Scientist: The target is an acyl carrier protein from Paenibacillaceae: MPEQWSKEQIEEKVKQLVHEQLRVEPADIRDDADFVDDYGADSLDLTELVISLEDEFSVRVPESEMKRLNSVGAVVGFLAEQQSK

The starting binder is an antibody Fv: VH: QVQLVQSGAEVKKPGASVKVSCRASGYISDFRAISWVRQAPGQGLEWMGWINPVKGTTDYSQKLQGRVTMTTDTSTNTVYMELRTLQSDDTAVYYCARMLVLIDGVIFAFAMDVWGQGTTVTVSS VL: DVVMTQSPLSLPVTLGQPASISCRSSQSLLYSRGYYLLNWFQQGPGQSPRRLIYKASNRASGVPDRFSGSGSGTDFTLKISRVEAEDVGVYYCMQSTQLPLTFGGGTKVEIK

This is the structural model for those sequences.
């Protein structure tokens, strides 16, 4: 049975993972903030975030997408797109 | 809740080959490679190599280079390890284990967070 | 290759008492930004290994807080604050800074 997440559900879960994995307070989480430049994520932080996204949403995140997945908004957009495919 | 399920025990003669499978119940990922580790009876752990299950890229321990081949079948989420020209000192339990791999193939601290149940390979004449 | 040396090889302990296992590497295990790529695994009798500690001091999910890892550079320690019967088995350290991945020789923990 396919899982279908609303955009709001996706966004809520993504923000939760950013809070947990990048140690960013919920009040500081913005859709357009850059994980590296604004939150100080290193490559290990980003990889841990991506594998958490893969596990949580049951999707594969190709390595080629990593540079584009640099903000909450980008991640939410990617995940919403994966569900429509 | 990823599980790695390996194929069953094998008994082989010297000079033969063995091919052990490892099936992941979760997703195969660019950032999660599969390592193979073996343990001879009463001995410690020896890393054999790893495979990126999406790209099929591999690195093998130099000790086993030329005798080991690792492959993947992404349609079944399965990786394979084949060890050729078996000798009695290849008798061991063979494990697959999941690893974390960064961009550019760097191997990191999360290596081997999930292990298969092990496959006993016995090489006897 | 990075050589990993564990001590002791055998560690008989009394239930409820602490245990300490040492691991030394032939090279620094420092990764950029100040963490050490040193892992600890536990292998119970007849079982597959399981990960206890990663990045020298981080407990893996589901690992009791009586287990702790510490150390830096080339010297690392796994401590069990109060040994329980379920803690018997062989403990291995492993470095993941470079290939080949290399393990220590193991430390067998037994209840005496």
């Amino acid at each position: 049975m396919p899982e279908q997440w609303s955009k709001e559900q996706i966004e809520e879960k993504v923000k939760q993972l950013v809070h947990e994995q990048l140690r960013v307070e919920p009040a500081d989480i913005r859709d357009d903030a850059d994980f590296v430049d604004d939150y100080g994520a290193d490559s290990l932080d980003l990889t841990e975030l991506v594998i958490s996204l893969e596990d949580e949403f049951s999707v594969r995140v190709p390595e080629s997408e990593m540079k584009r997945l640099n903000s909450v908004g980008a991640v939410v957009g990617f995940l919403a797109e994966q569900q429509s495919k | 809740q990823v599980q790695l399920v390996q194929s069953g025990a094998e008994v082989k003669k010297p000079g033969a080959s063995v091919k052990v499978s490892c099936r992941a119940s979760g997703y195969i990922s660019d950032f999660r490679a599969i390592s193979w580790v073996r343990q001879a009876p009463g001995q410690g752990l020896e890393w054999m190599g790893w495979i990126n299950p999406v790209k099929g890229t591999t690195d093998y321990s130099q000790k086993l280079q030329g005798r080991v081949t690792m492959t993947t079948d992404t349609s079944t989420n399965t990786v394979y390890m084949e060890l050729r020209t078996l000798q009695s000192d290849d008798t061991a339990v063979y494990y697959c284990a999941r690893m974390l791999v960064l961009i550019d193939g760097v191997i990191f601290a999360f290596a081997m967070d999930v292990w298969g149940q092990g496959t006993t390979v016995t090489v006897s004449s | 290759d990075v050589v990993m040396t564990q001590s002791p090889l055998s560690l008989p302990v009394t239930l409820g008492q602490p245990a300490s296992i040492s691991c030394r590497s032939s090279q620094s295990l420092l990764y950029s930004r100040g963490y050490y790529l040193l892992n600890w695994f536990q292998q119970g009798p007849g079982q597959s290994p399981r990960r206890l500690i990663y990045k020298a001091s981080n407990r893996a999910s589901g690992v009791p807080d009586r287990f702790s890892g510490s150390g830096s550079g080339t010297d690392f320690t796994l401590k069990i604050s109060r040994v329980e019967a379920e803690d018997v088995g062989v403990y291995y350290c492993m470095q993941s800074t470079q290939l080949p991945l290399t393990f220590g020789g193991g430390t067998k923990v037994e209840i005496k």

Where do they meet?

Colleague: On an acidic helical face with exposed hydrophobic residues, including L44, V50, I51 and M66, and on neighbouring loops. Binder residues are marked heavy or light and numbered sequentially along each chain; unmarked residues are the target's. All structures and binding changes here are computed, not measured.

Scientist: In CDR-H1, heavy R32 lies against I51 and pairs with D55; in CDR-H3, heavy F110 has no steady contact. How does heavy R32Y with heavy F110H compare with the start?

Colleague: It is predicted to outperform it, and becomes the incumbent. Tyrosine keeps I51 without the salt bridge, while histidine hydrogen-bonds to E48. That new polar contact may help, though the substitutions share the credit.

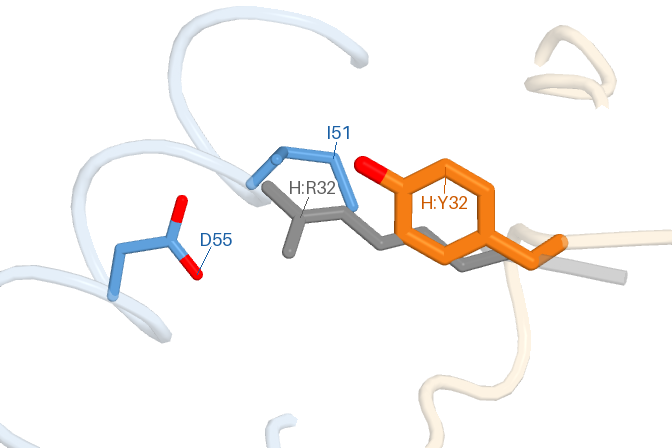
Heavy R32Y beside I51 and D55, with the old side chain gray, the new one orange and target residues blue. Dashes in these pictures mark polar contacts in a single prediction; the text follows the consensus of the predictions, so the two can differ.

Scientist: Heavy S29 hydrogen-bonds to E54, and heavy F31 touches V50, I51, E63 and M66. Predict the consequence of heavy S29T with heavy F31L.

Colleague: Weaker engagement is expected. Threonine keeps the hydrogen bond and adds I51, but leucine loses E63, and heavy I103 leaves M66. Thinner packing may be responsible.

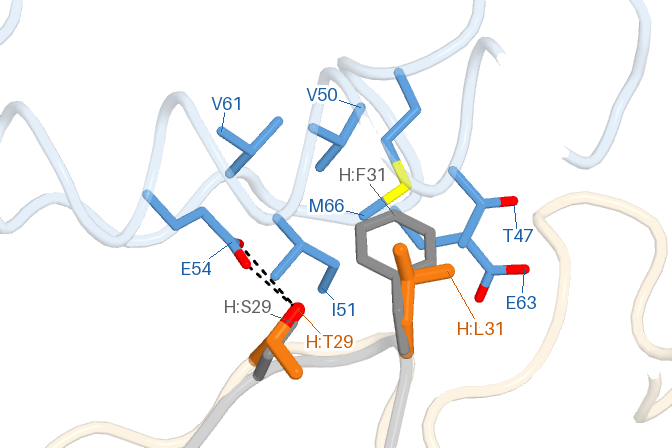
Heavy S29T and F31L near V50, I51, E54 and M66.

Scientist: Heavy L102, in CDR-H3, rests on S43, L44 and T47. What's the effect of heavy L102K plus heavy F31D, which replaces that same phenylalanine?

Colleague: Strongly negative, by prediction. The complex cannot be placed reliably. Both substitutions put charge where hydrophobic side chains packed, probably at a cost in shedding water.

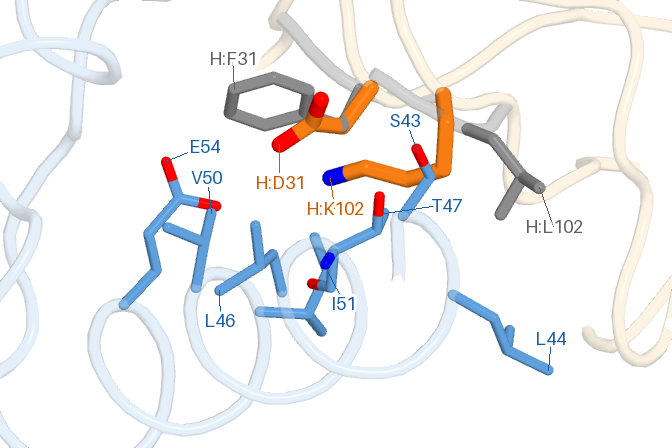
Heavy F31D and L102K overlaid on the earlier pose, near L44, T47 and V50.

Scientist: Heavy Y32 covers I51, and light S32 in CDR-L1 hydrogen-bonds to D42. Could heavy Y32N with light S32L cost some grip?

Colleague: Yes, the modelled grip loosens greatly, and the pose is uncertain. Asparagine offers I51 little hydrophobic surface and leucine's side chain cannot hydrogen-bond, so either could be responsible.

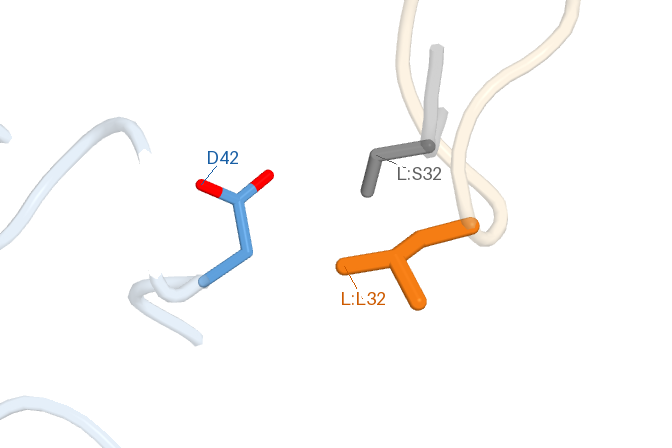
Light S32L beside D42.

Scientist: Heavy D30 forms a salt bridge with R60 and a hydrogen bond to the E63 backbone. Tell me what heavy D30I does to affinity.

Colleague: It lowers predicted affinity, leaving no dependable pose. Isoleucine can make neither interaction, which suggests that this spot needs a partner for the arginine even on an acidic target.

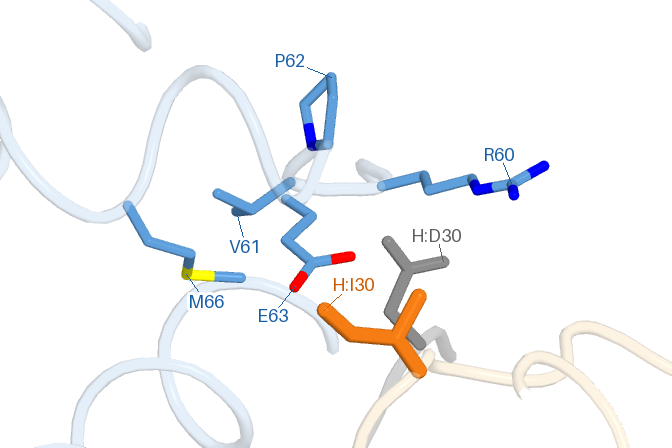
Heavy D30I near R60, P62 and E63.

Scientist: Heavy I103 touches L46, T47 and M66, its backbone bonding to T47; heavy D104 grazes S43. Is complex formation favoured by heavy I103L with heavy D104R?

Colleague: It is computed to be disfavoured. Leucine touches only E63, arginine finds no steady partner, and heavy Y27 loses contacts. Isoleucine's branching may fit better, though the pair obscures the cause.

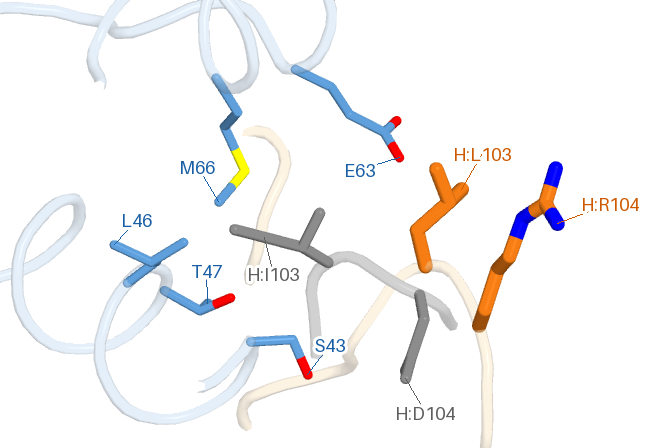
Heavy I103L and D104R near S43, L46, T47, E63 and M66.

Scientist: Light Y31, in CDR-L1, leans on L44. How does light Y31L, together with heavy D104R again, compare with the incumbent?

Colleague: It falls short in the prediction, without a trustworthy pose. Losing the ring over L44 may hurt, but this mutant cannot separate that from the arginine.

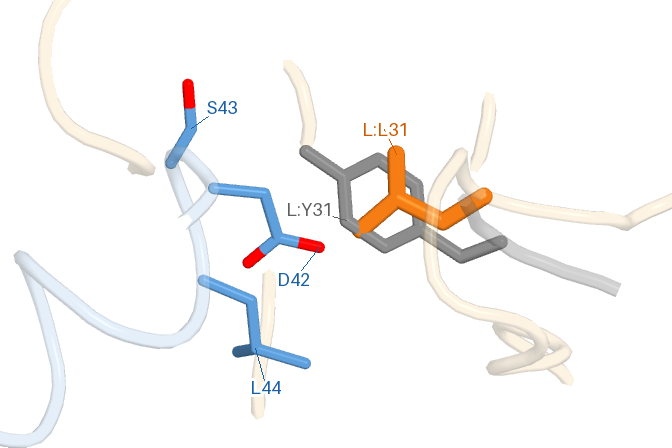
Light Y31L near D42, S43 and L44.

Scientist: Heavy V101 only brushes T47, while heavy S29 bonds to E54. What do you predict for heavy S29A with heavy V101F?

Colleague: Much weaker engagement is expected, with no clear placement. Alanine removes the hydroxyl that serves E54, and phenylalanine might crowd CDR-H3.

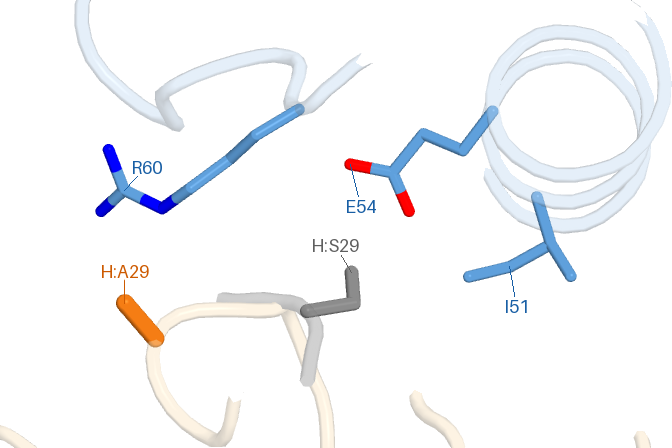
Heavy S29A overlaid on the earlier pose, near I51, E54 and R60.

Scientist: Heavy F31 and heavy Y32 both pack against I51. What's the predicted effect of heavy F31R with heavy Y32R?

Colleague: Negative. The arginines pair with E54 and D55, respectively, but heavy position 31 gives up E63 and M66, and heavy I103 loses its hydrogen bond to T47. The salt bridges apparently fail to repay those losses.

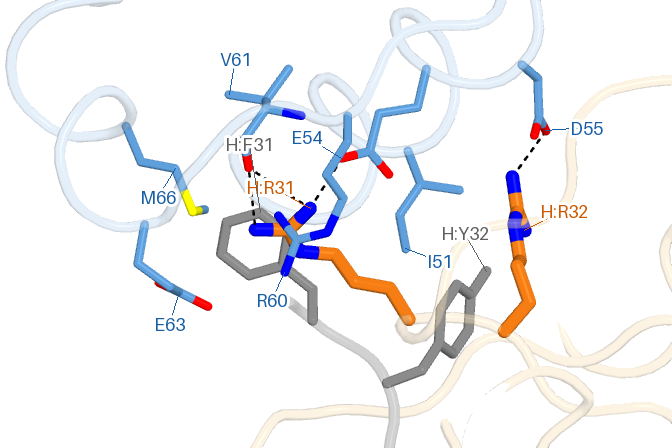
Heavy F31R and Y32R near I51, E54, D55 and M66.

Scientist: Light Y35, in CDR-L1, touches L44 and hydrogen-bonds to R23 and D45. Could light Y35R weaken the hold?

Colleague: No, the predicted hold tightens, and this mutant becomes the incumbent. Arginine keeps L44 and bridges to D42 and D45, while light R33 also pairs with D42. The acidic pair probably outweighs repulsion from nearby R23.

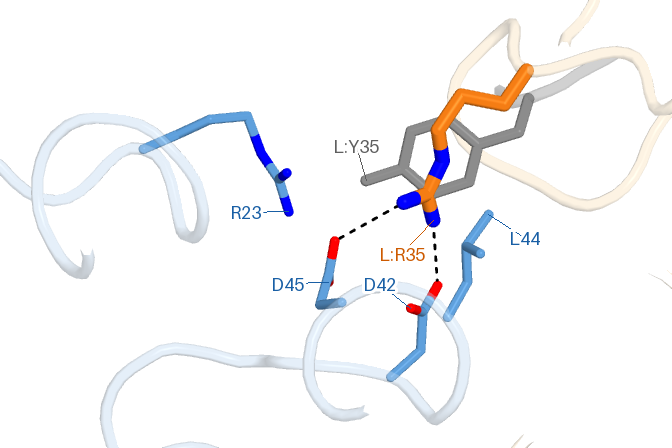
Light Y35R among R23, D42, L44 and D45.

Scientist: Heavy F31 now touches V50, V61, E63 and M66. Tell me what heavy F31L does alongside light R35K, which replaces that new arginine.

Colleague: Predicted affinity is about unchanged, so the incumbent stays. Leucine still reaches V50 and M66. Lysine keeps both salt bridges, though it loses L44 and light R33 lets go of D42. Preserving hydrophobicity and charge seems sufficient here, and hints that heavy S29T contributed to the earlier decline.

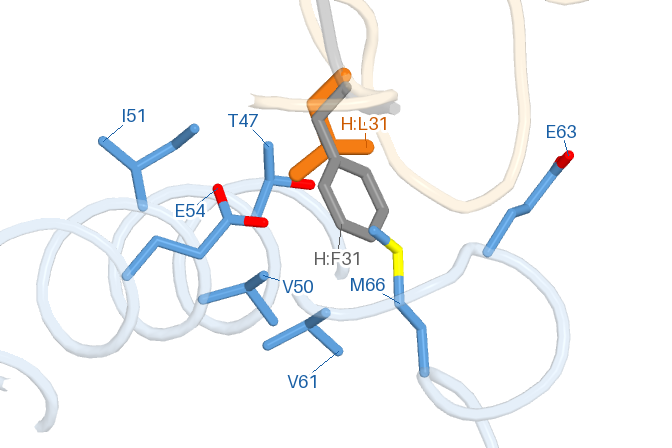
Heavy F31L near V50, I51, V61, E63 and M66.

Scientist: Heavy L100 sits on T47 and I51. Light R33 pairs with D42 and D45 and bonds to the G40 backbone. Do heavy L100F and light R33T favour the complex?

Colleague: They disfavour it in the model. Threonine makes no lasting contact, phenylalanine keeps only I51, and heavy H110 loses its bond to E48. Both lost charge and added bulk are plausible causes.

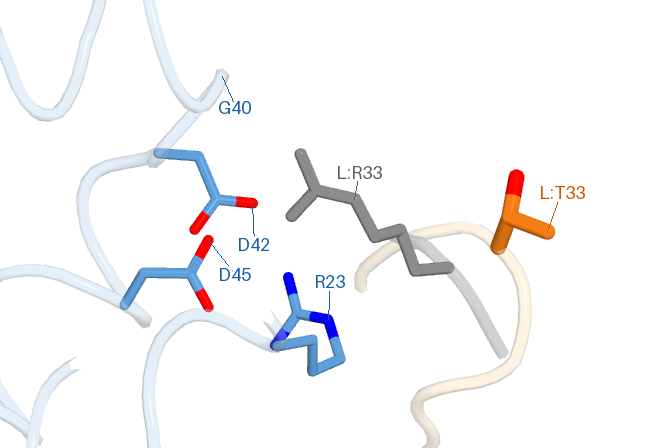
Light R33T near R23, G40, D42 and D45.

Scientist: Heavy Y27, in CDR-H1, lies along E54, V59 and R60, hydrogen-bonding to the backbone of the latter two. Heavy A111 has no steady contact. How does heavy Y27F with heavy A111G compare?

Colleague: It is predicted to beat the incumbent and takes its place. Phenylalanine keeps the packing without those hydrogen bonds, and glycine stays off the target. The contacts don't explain the gain.

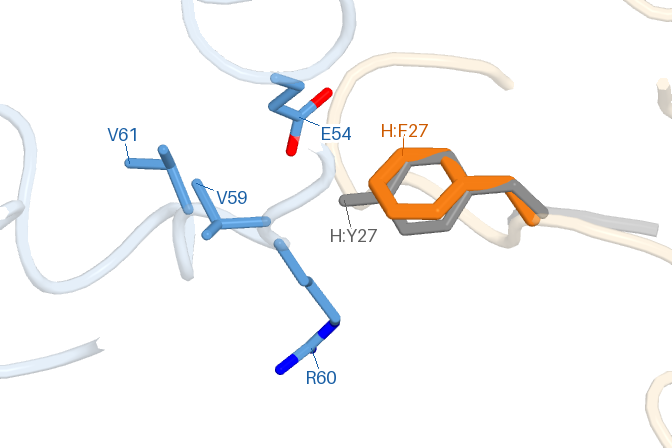
Heavy Y27F near E54, V59, R60 and V61.

Scientist: Light K55, in CDR-L2, forms a salt bridge with E48. Predict the consequence of light K55M.

Colleague: Essentially no change in engagement is expected, and lysine stays. Methionine only skims L44 and E48, so the salt bridge seems dispensable, perhaps because heavy H110 also meets E48.

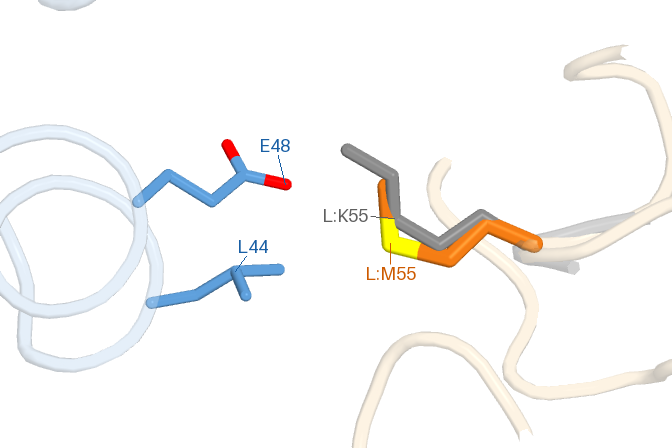
Light K55M near L44 and E48.

Scientist: Light Y31 now both packs against L44 and hydrogen-bonds to its backbone. What's the effect of light Y31L alone?

Colleague: Negative, as modelled. Leucine keeps the packing but loses the hydrogen bond, so tyrosine's combination of ring and hydroxyl probably matters.

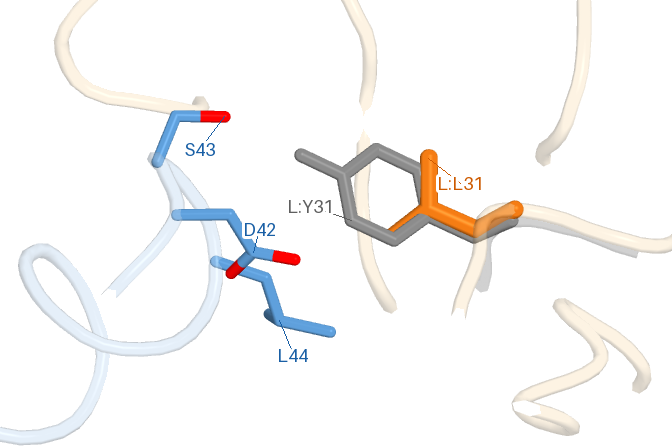
Light Y31L beside D42, S43 and L44.

Scientist: Heavy F27 spans E54, V59 and R60, and heavy Y32 covers I51. Could the reversions heavy F27Y and heavy Y32R cost some grip?

Colleague: Yes, the computed grip loosens. Tyrosine retains only E54, arginine hardly reaches I51, and heavy F31 loses V61. Poorer CDR-H1 packing is the likely reason, though neither substitution is isolated.

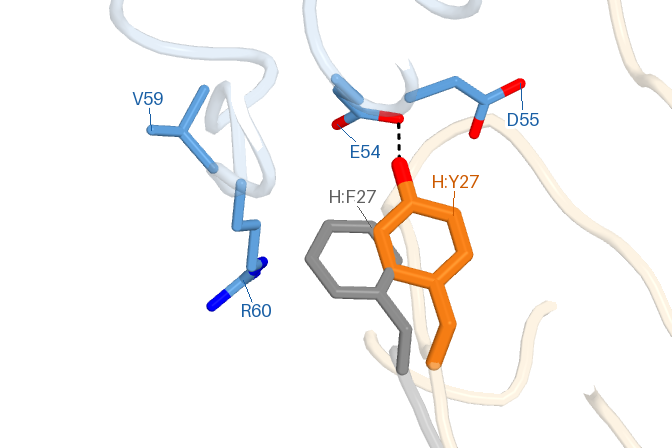
Heavy F27Y near E54, D55, V59 and R60.

Scientist: Heavy H110 lies against E48 and hydrogen-bonds to it. Tell me what heavy H110K does to affinity.

Colleague: It lowers predicted affinity sharply. Lysine touches E48 but forms neither a hydrogen bond nor a salt bridge, and heavy F31 loses V61. Histidine's compact ring probably positions its donor better than a long, flexible chain can.

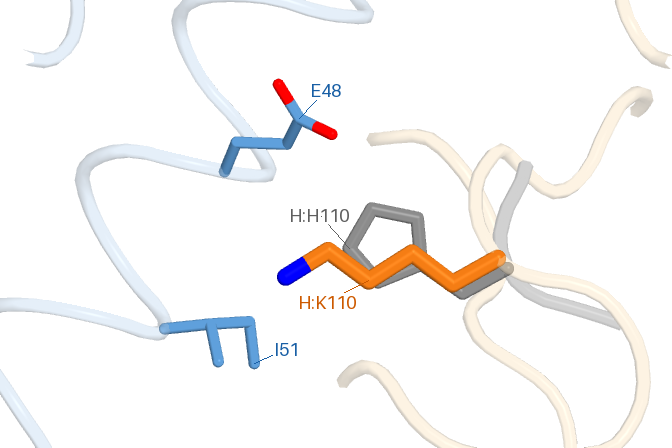
Heavy H110K near E48 and I51.

Scientist: Which design comes out best overall?

Colleague: The one carrying heavy Y27F, R32Y, F110H and A111G, plus light Y35R. It is predicted to bind far better than the start, with moderate confidence in the interface: VH: QVQLVQSGAEVKKPGASVKVSCRASGFISDFYAISWVRQAPGQGLEWMGWINPVKGTTDYSQKLQGRVTMTTDTSTNTVYMELRTLQSDDTAVYYCARMLVLIDGVIFAHGMDVWGQGTTVTVSS VL: DVVMTQSPLSLPVTLGQPASISCRSSQSLLYSRGRYLLNWFQQGPGQSPRRLIYKASNRASGVPDRFSGSGSGTDFTLKISRVEAEDVGVYYCMQSTQLPLTFGGGTKVEIK

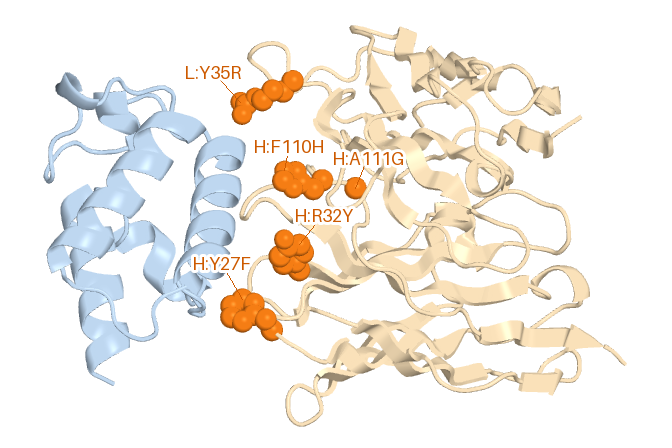
The final complex, with the target pale blue, the binder pale orange and side chains that differ from the start as orange spheres.

Scientist: So what does this target want from a binder?

Colleague: The predictions favour hydrophobic cover with precisely placed polar partners. The cover comes from heavy F27 along V59 and R60, heavy F31 over V50 and M66, heavy Y32 on I51, and heavy L100 and L102 around T47. Leucine can be tolerated at heavy 31. The polar partners are heavy S29 for E54, heavy D30 for R60, heavy H110 for E48 and light Y31 for the L44 backbone. Around D42 and D45, they favour light S32 and positive charge at light 33 and 35.

They argue against charging the hydrophobic positions, stripping those polar partners, or adding bulk at heavy 100 and 101, although much of that evidence comes from paired substitutions. Nor is positive charge a general answer to this acidic surface: it is favoured at light 35, dispensable at light 55, and strongly disfavoured as lysine at heavy 110.